User: A loop methionine lies in the patch where a nanobody meets its target, a DUF397 domain-containing protein from Nocardia nova.

The target is: MSDMQKVDVSVWFKSTFSDHGNACVEVRICDHEVLVRDSKYVGDVAAQPMIAVRASRWHEFLETVAGRGAGGKDGLPLIDYRNDGSVSLSAGTVTLTYTRPEWDAFRDGIEHNEFDSVPSAA

The starting nanobody is: QVQLQESGGGLVQPGGSLRLSCAASGSGIDIFIAGWYRQAPGKQREPVAISISETYPEYAEPVKGRFTISRDNAQNKVYLQMNSLKPEDTAVYYCWLRERGRPEPSWGQGTQVTVSS

Here is the predicted structure of the unmutated complex.
């Protein structure tokens, strides 16, 4: 399964391990980047925080989330495991904060290759 | 801060077309996300179209199939082609964009679109 299906890049999607729909890491695949947002956001879509990861660096980012990377690499979002159990993802002045169950569902999806359909670097 | 200026609004008959343009001025603009909102009299403003990637725009249901968003990152312009216009499309249309790595959008001043006989 890991190598065959193209993700529907016209929609935001989330791990199948996420609890049904309310609070999760959402991902959208674009031409040259992958976007990450928080489904909990309420407000003006123009102001919704989103973090972009270059498509060529997406796999490296996923490895970091899975605990197999060094983290803090140039051009990748920073991951901060906070004392209250939440996890913050930061790029520039943009921060997304997730509960630990939301983050763990994201990691479980990574371990099941749910986010691997991103094009390689151009 | 990026400054945005819309143009192309006006009065048009039902079934007609208009093309809105939005020019972004500033140094070193790196457009991440751009879009259009509209606000009809007495209503809250609402999203119309959003361009995260030129390949995969999103549209509000009332305009799907009739409006097309596009952008030219080299010239720092965002466009909204509006076809088959209806009276309910009457509104002030606002361009917005967000630069990469920044949390807040920049907004234009708005351009009036009036669809009436």
């Amino acid at each position: 399964m890991s190598d065959m299906q193209k993700v529907d890049v016209s929609v935001w999607f989330k791990s199948t391990f996420s609890d049904h729909g309310n609070a999760c890491v959402e991902v959208r695949i674009c031409d040259h980047e992958v976007l990450v947002r928080d489904s909990k956001y309420v407000g003006d879509v123009a102001a919704q925080p989103m973090i972009a990861v270059r498509a060529s660096r997406w796999h490296e980012f996923l490895e970091t989330v899975a605990g197999r990377g060094a983290g803090g690499k140039d051009g990748l979002p920073l991951i901060d495991y906070r004392n209250d159990g939440s996890v913050s993802l930061s790029a520039g002045t943009v921060t997304l904060t997730y509960t630990r169950p939301e983050w763990d569902a994201f990691r479980d999806g990574i371990e099941h290759n749910e986010f691997d359909s991103v094009p390689s670097a151009a | 801060q990026v400054q945005l200026q819309e143009s192309g609004g006006g009065l048009v008959q039902p079934g007609g077309s208009l093309r809105l343009s939005c020019a972004a001025s500033g140094s070193g603009i790196d457009i991440f996300i751009a879009g259009w909102y509209r606000q009809a009299p007495g209503k809250q403003r609402e999203p119309v179209a959003i361009s995260i990637s030129e390949t995969y725009p999103e549209y509000a249901e009332p305009v799907k199939g009739r409006f097309t968003i596009s952008r030219d990152n080299a010239q720092n312009k965002v466009y909204l082609q509006m076809n088959s216009l209806k009276p309910e499309d009457t509104a002030v249309y606002y361009c917005w964009l967000r630069e990469r790595g920044r949390p807040e959008p920049s907004w234009g001043q708005g351009t009036q679109v009036t669809v009436s006989s």

What holds them together?

Advisor: Binder Phe32 and Ile33 rest on that methionine, target Met50. CDR2 meets target Arg28, Cys30, Asp31 and Leu35, the framework covers Asp44 to Ala46, and CDR3 reaches Glu33, Gln48 and Thr93. Numbering is sequential, not an antibody scheme. All structures and outcomes here are computed predictions, untested by experiment.

User: How does a candidate with Ser53 to Ile, Thr55 to Glu and Arg98 to Tyr bind?

Advisor: Far more weakly than the start, by prediction. The original residues contact target Cys30, Asp31 and the Gln48 backbone, respectively. No reliable pose emerges, and the start remains the working design.

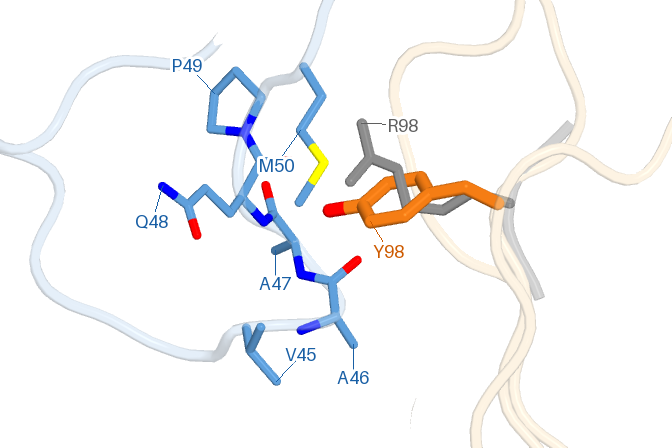
Arg98 to Tyr, old side chain gray and new orange, with target Val45 through Met50 in blue. Only one of the repeated predictions is pictured each time, with dashes for its possible hydrogen bonds; the text goes by what most predictions agree on, which may be fewer bonds.

User: Do Phe32 to Leu, Tyr56 to Asn, Arg100 to Lys and Gly101 to Leu help or hurt?

Advisor: Neither, as modelled. Leu32 only grazes the hydrophobic patch that phenylalanine covers, while Leu101 gains target Ala91 and Gly92, perhaps compensating. Lys100 preserves the salt bridge to target Glu33.

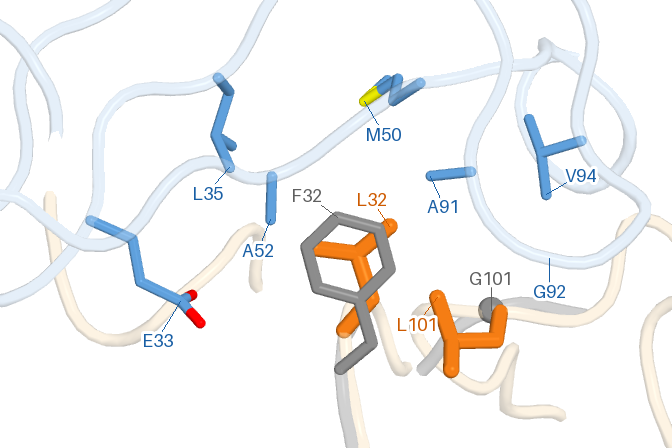
Gly101 to Leu and Phe32 to Leu, with target Leu35, Met50 and Ala91.

User: Would Arg98 to Trp, Gly101 to Leu and Pro103 to Arg compromise the hold?

Advisor: Yes, severely, the prediction suggests. Binder Arg98 and Gly101 originally hydrogen-bond to target Gln48 and Thr93. This candidate cannot be placed reliably, so its contacts are unknown.

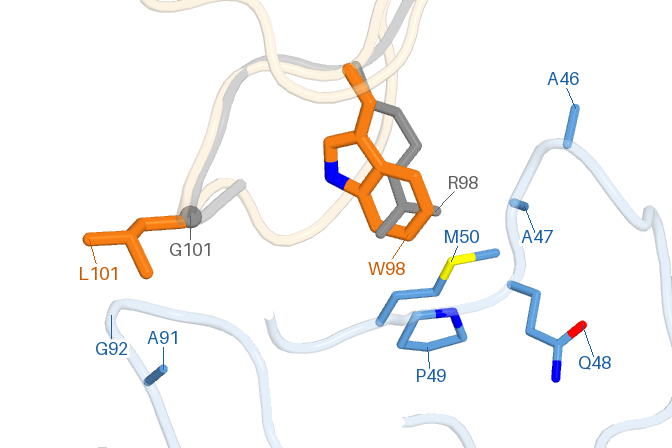
Arg98 to Trp and Gly101 to Leu, with target Gln48 and Ala91.

User: Describe binding with Ile33 to Thr, Ser53 to Gly and Arg102 to Gly.

Advisor: It is predicted to be weaker. Binder position 33 loses target Met50 and position 53 loses Cys30, while 102 stays marginal. Reduced packing may outweigh a new hydrogen bond from binder Glu54 to target His32.

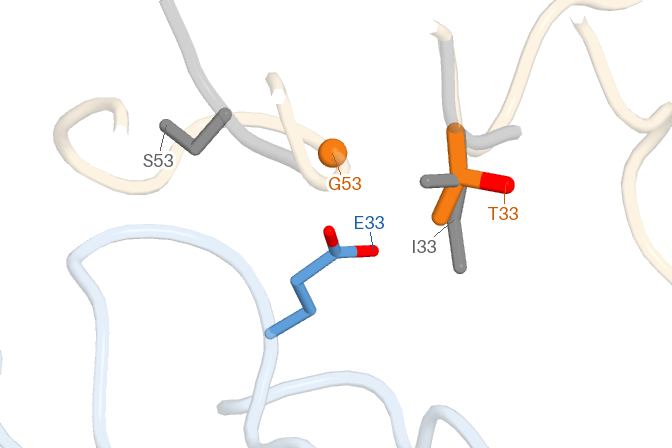
Ser53 to Gly and Ile33 to Thr, with target Glu33.

User: Does Ile52 to Val help or hurt?

Advisor: Neither, by prediction. The shorter valine still reaches target Leu35. Hydrogen bonds to target Ala46 and Asp31 disappear elsewhere without evident cost.

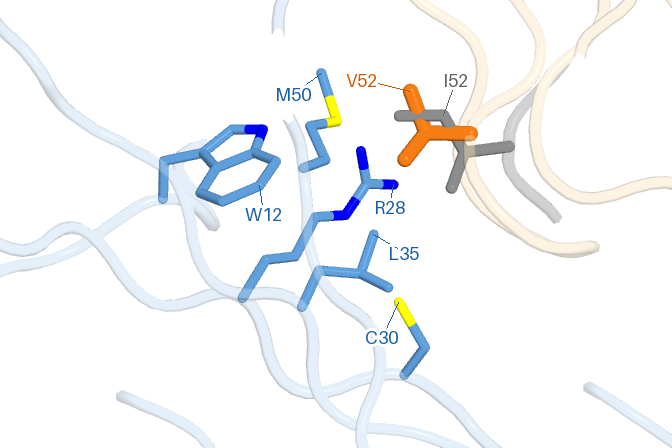
Ile52 to Val, with target Trp12, Leu35 and Met50.

User: Would Ser53 to Thr, Arg98 to Asn, Arg100 to Asn and Arg102 to Tyr loosen the hold?

Advisor: Yes, a large loss is expected, with no dependable pose. Short, neutral asparagines may fail to replace binder Arg98's bond to target Gln48 and Arg100's salt bridge to target Glu33.

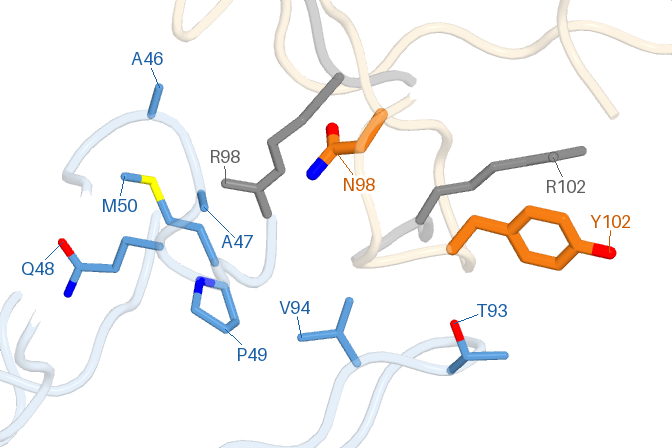
Arg98 to Asn and Arg102 to Tyr, with target Gln48, Thr93 and Val94.

User: How does the candidate with Ile33 to Leu, Thr55 to Ser and Pro57 to Thr bind?

Advisor: Much like the working design, as computed. Leu33 keeps the hydrophobic contact with target Met50. Ser55 lacks threonine's hydrogen bond to target Asp31, and binder position 57 stays uninvolved.

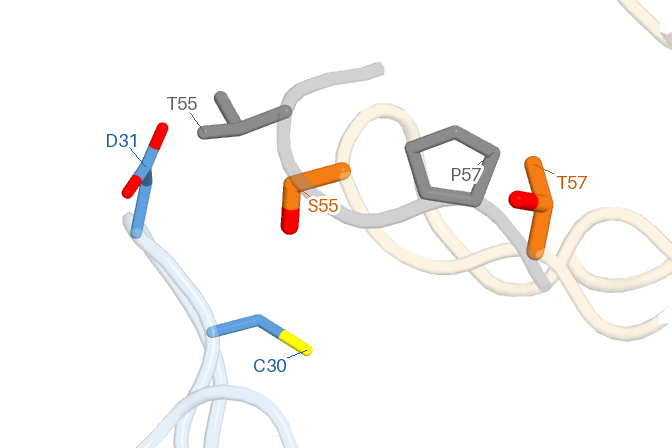
Thr55 to Ser and Pro57 to Thr, with target Cys30 and Asp31.

User: Do Ile33 to Tyr, Thr55 to Asp and Glu99 to Gly help or hurt?

Advisor: They hurt predicted binding badly, leaving the pose uncertain. Tyrosine might crowd target Met50, and aspartate might repel target Asp31, threonine's partner. Binder Glu99 has no steady contact to lose.

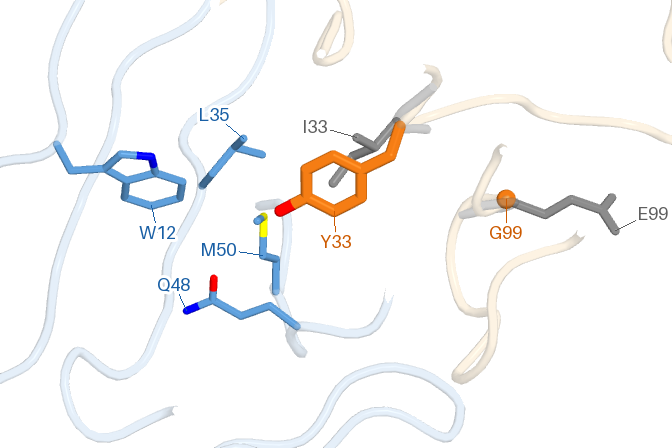
Ile33 to Tyr and Glu99 to Gly, with target Trp12, Gln48 and Met50.

User: Would Ser53 to Lys compromise the hold?

Advisor: Yes, this replacement alone greatly weakens the predicted hold. Serine sits against target Cys30. Lysine yields no trustworthy pose despite nearby acidic target residues, suggesting too little room for its long chain.

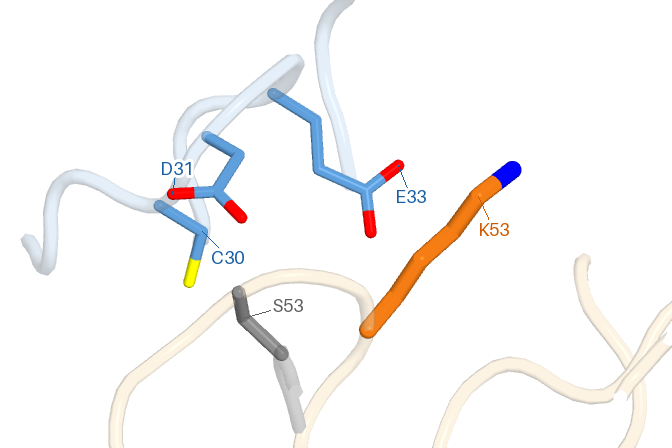
Ser53 to Lys, with target Cys30, Asp31 and Glu33.

User: Describe binding with Ile52 to Leu, Thr55 to Tyr and Tyr56 to Glu.

Advisor: It is computed to be far weaker. The original residues engage target Leu35, Asp31 and Arg28, respectively. Without a credible new pose, contacts cannot identify the cause.

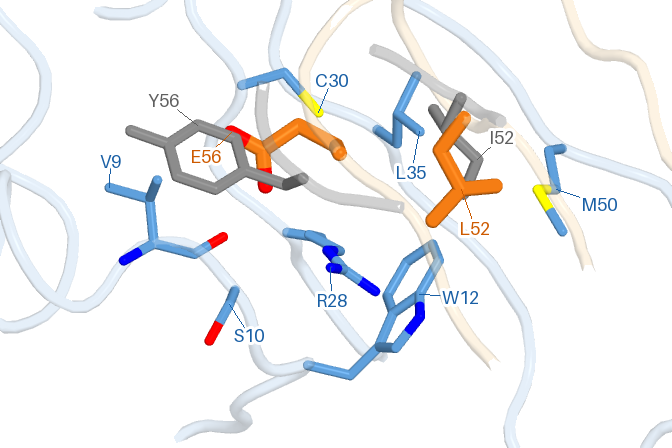
Ile52 to Leu and Tyr56 to Glu, with target Trp12, Arg28 and Leu35.

User: Do Ser53 to Arg, Trp96 to Tyr, Arg98 to Tyr and Arg100 to Phe help or hurt?

Advisor: They hurt greatly in the prediction, and placement is unresolved. Phe100 cannot keep the salt bridge to target Glu33, and Arg53 may share lysine's difficulty beside target Cys30.

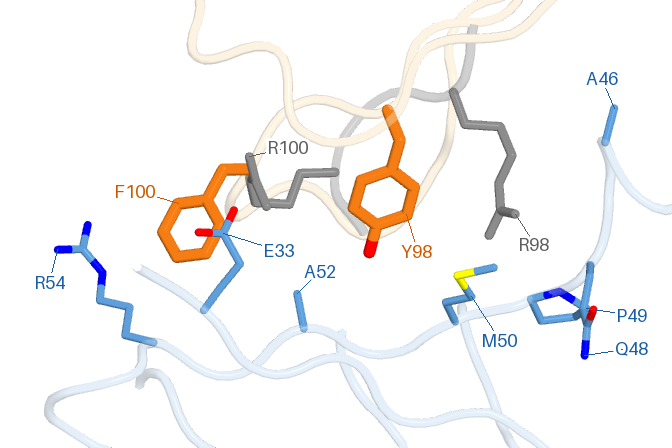
Arg98 to Tyr and Arg100 to Phe, with target Glu33, Gln48 and Arg54.

User: Would Tyr56 to Lys, Trp96 to Tyr, Arg102 to Leu and Pro105 to Phe loosen the hold?

Advisor: Yes, sharply, by prediction, with no convincing pose. Binder Trp96 and Pro105 both lie against target Ala46, so reshaping them may spoil that fit. Lys56 could also repel target Arg28.

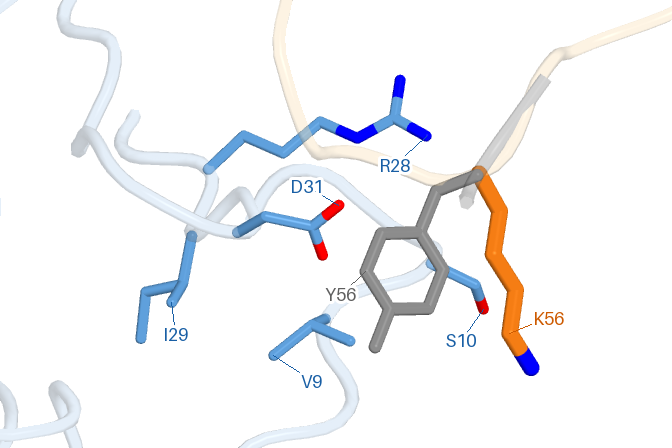
Tyr56 to Lys, with target Arg28, Ile29 and Asp31.

User: How does the candidate with Asp30 to Asn, Ser53 to Thr and Thr55 to Ser bind?

Advisor: About as well as the working design, as modelled. Binder position 53 trades target Cys30 for Leu35, position 55 loses target Asp31, and position 30 stays uninvolved. Compact threonine seems tolerable at 53.

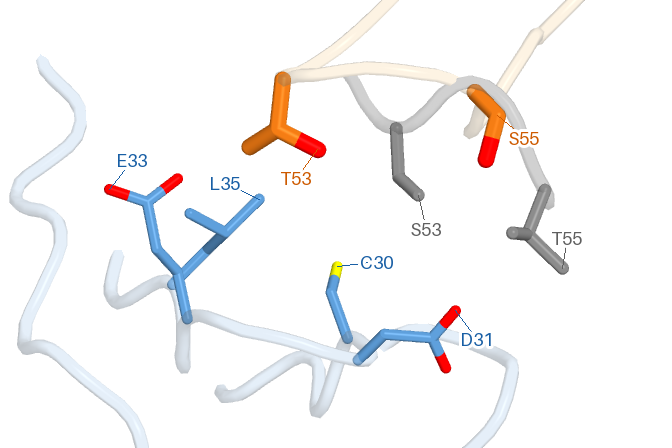
Ser53 to Thr and Thr55 to Ser, with target Cys30, Asp31 and Leu35.

User: Does Ile52 to Leu help or hurt?

Advisor: It helps predicted binding and enters the working design. Isoleucine rests on target Leu35, whereas leucine also reaches Trp12, Arg28 and Met50. Branching farther from the backbone probably fills this largely hydrophobic pocket better, although binder Tyr37 loses target Ala46. The earlier loss involving Leu52 therefore likely depends on its accompanying replacements.

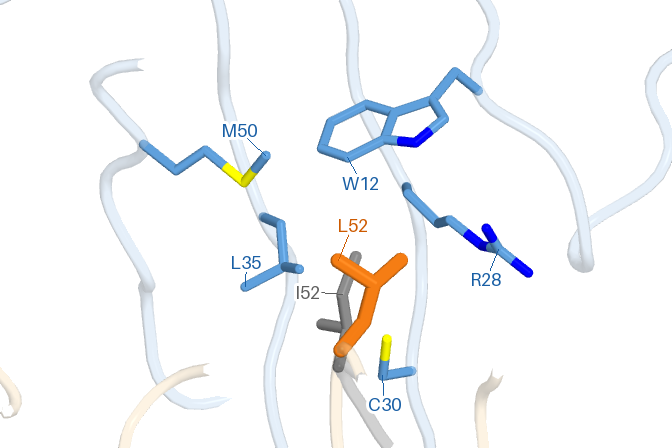
Ile52 to Leu, with target Trp12, Arg28, Leu35 and Met50.

User: Would Thr55 to Ser, Tyr56 to Thr, Pro57 to Ala and Pro103 to Ala compromise the hold?

Advisor: Unlikely; the predicted hold tightens, and all four carry forward. Ser55 hydrogen-bonds to target Asp31, taking over a role Tyr56 has in the Leu52 design. Thr56 retains target Cys30, and Ala57 stays peripheral. Ala103 gains a backbone hydrogen bond to target Thr93, which proline only brushes. No single replacement can be credited.

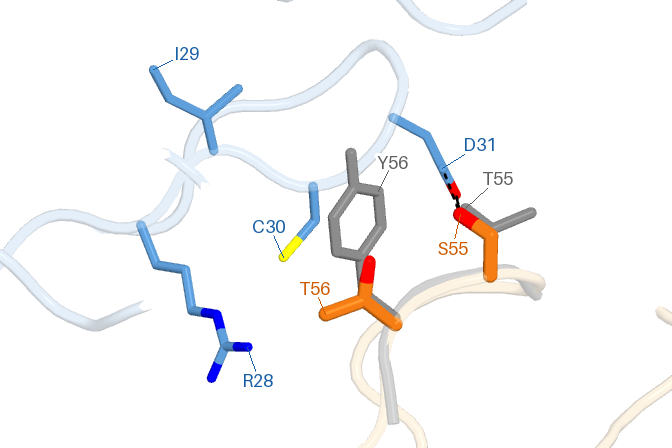
Tyr56 to Thr and Thr55 to Ser, with target Arg28, Cys30 and Asp31.

User: Describe binding with Phe32 to Tyr.

Advisor: It is predicted to be far weaker, so phenylalanine stays. Tyrosine keeps target Leu35, Met50 and Ala52 and adds a hydrogen bond to the Met50 backbone, while binder Leu52 loses target Cys30. These contacts hardly explain the drop; burying a polar hydroxyl may be costly.

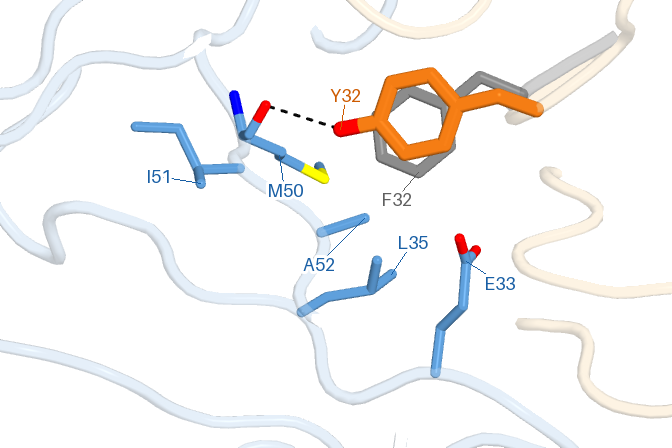
Phe32 to Tyr, with target Leu35, Met50 and Ala52.

User: Does Gly101 to Asp help or hurt?

Advisor: Neither, as computed, so it is not kept. Aspartate adds contact with target Ala91, and the bonds to target Thr93 persist, presumably because they use the binder's backbone.

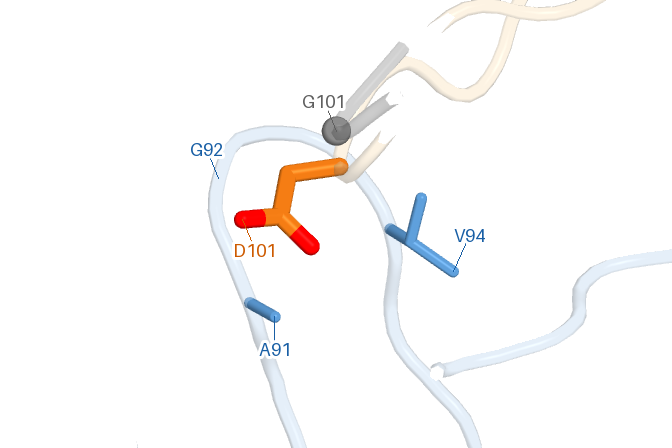
Gly101 to Asp, with target Ala91, Gly92 and Val94.

User: Would Leu52 to Phe, Gly101 to Lys and Arg102 to Ile loosen the hold?

Advisor: Unlikely; a tighter hold is expected, and all three join the working design. Leu52 at this stage touches target Arg28, Cys30, Leu35 and Met50; phenylalanine exchanges Cys30 for Trp12, plausibly a good aromatic partner. Lys101 adds target Ala91, Ile102 stays marginal, and binder Ala103 settles against target Thr93 and Val94. Their contributions cannot be separated.

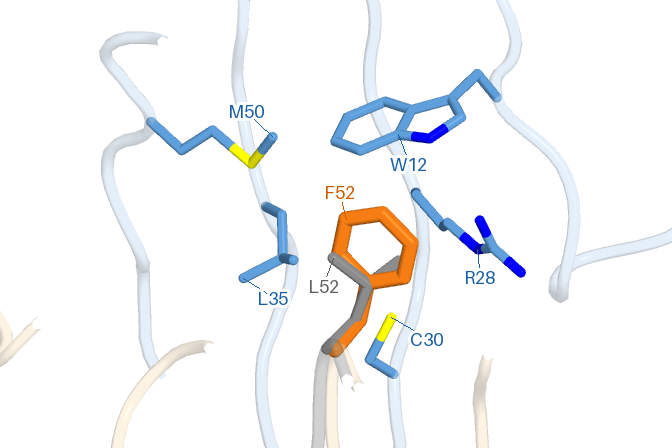
Leu52 to Phe, with target Trp12, Arg28, Leu35 and Met50.

User: How does the candidate with Phe52 to Asp, Ser53 to Phe and Pro105 to Met bind?

Advisor: Far more weakly, by prediction, with no reliable placement. Aspartate would put charge into the pocket phenylalanine fills, and Phe53 may crowd the spot where serine now hydrogen-bonds to target Asp31. Met105 may disturb proline's fit against target Ala46.

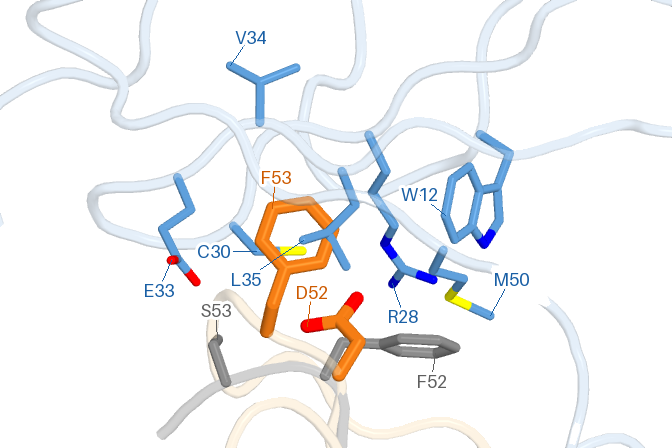
Phe52 to Asp and Ser53 to Phe, with target Trp12, Cys30, Leu35 and Met50.

User: Which design comes out best?

Advisor: The one carrying Ile52 to Phe, Thr55 to Ser, Tyr56 to Thr, Pro57 to Ala, Gly101 to Lys, Arg102 to Ile and Pro103 to Ala. It is predicted to bind far better than the start, with a confidently modelled interface.

Its sequence is: QVQLQESGGGLVQPGGSLRLSCAASGSGIDIFIAGWYRQAPGKQREPVAISFSESTAEYAEPVKGRFTISRDNAQNKVYLQMNSLKPEDTAVYYCWLRERKIAEPSWGQGTQVTVSS

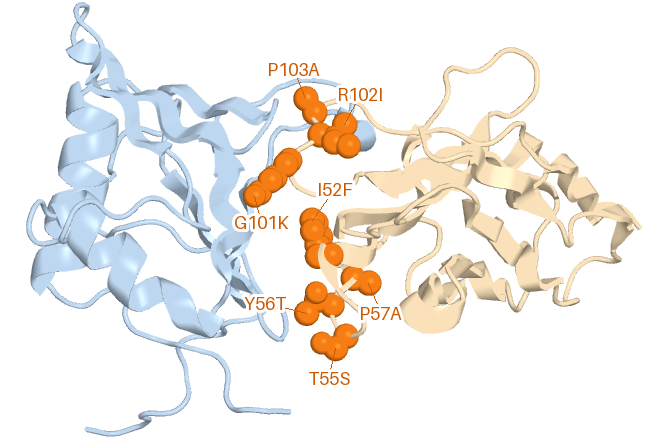
The final complex, target pale blue and binder pale orange, with side chains that differ from the start as orange spheres.

User: What does this target want from a binder?

Advisor: The predictions favor hydrophobic cover for target Leu35 and Met50: binder Phe32, isoleucine or leucine at 33, and leucine or phenylalanine at 52, reaching toward target Trp12. Beside target Cys30 and Asp31, they favor small polar residues at binder 53, 55 and 56.

Around that core, binder Glu58 pairs with target Arg28, and a positive residue at 100 with target Glu33. Binder Tyr37, Ile50, Trp96, Pro105 and Trp107 cover target Asp44 to Ala46. The binder backbone at 101 and 103 bonds to target Thr93, and 101 accepts varied side chains.

The predictions argue most directly against tyrosine at binder 32 and lysine at 53. Other bulky residues at 53 and charge at 52 look risky too, though they appear only in combinations. Binder Arg98, which bonds to the target backbone, seems worth keeping: every candidate replacing it fares far worse, although none changes it alone.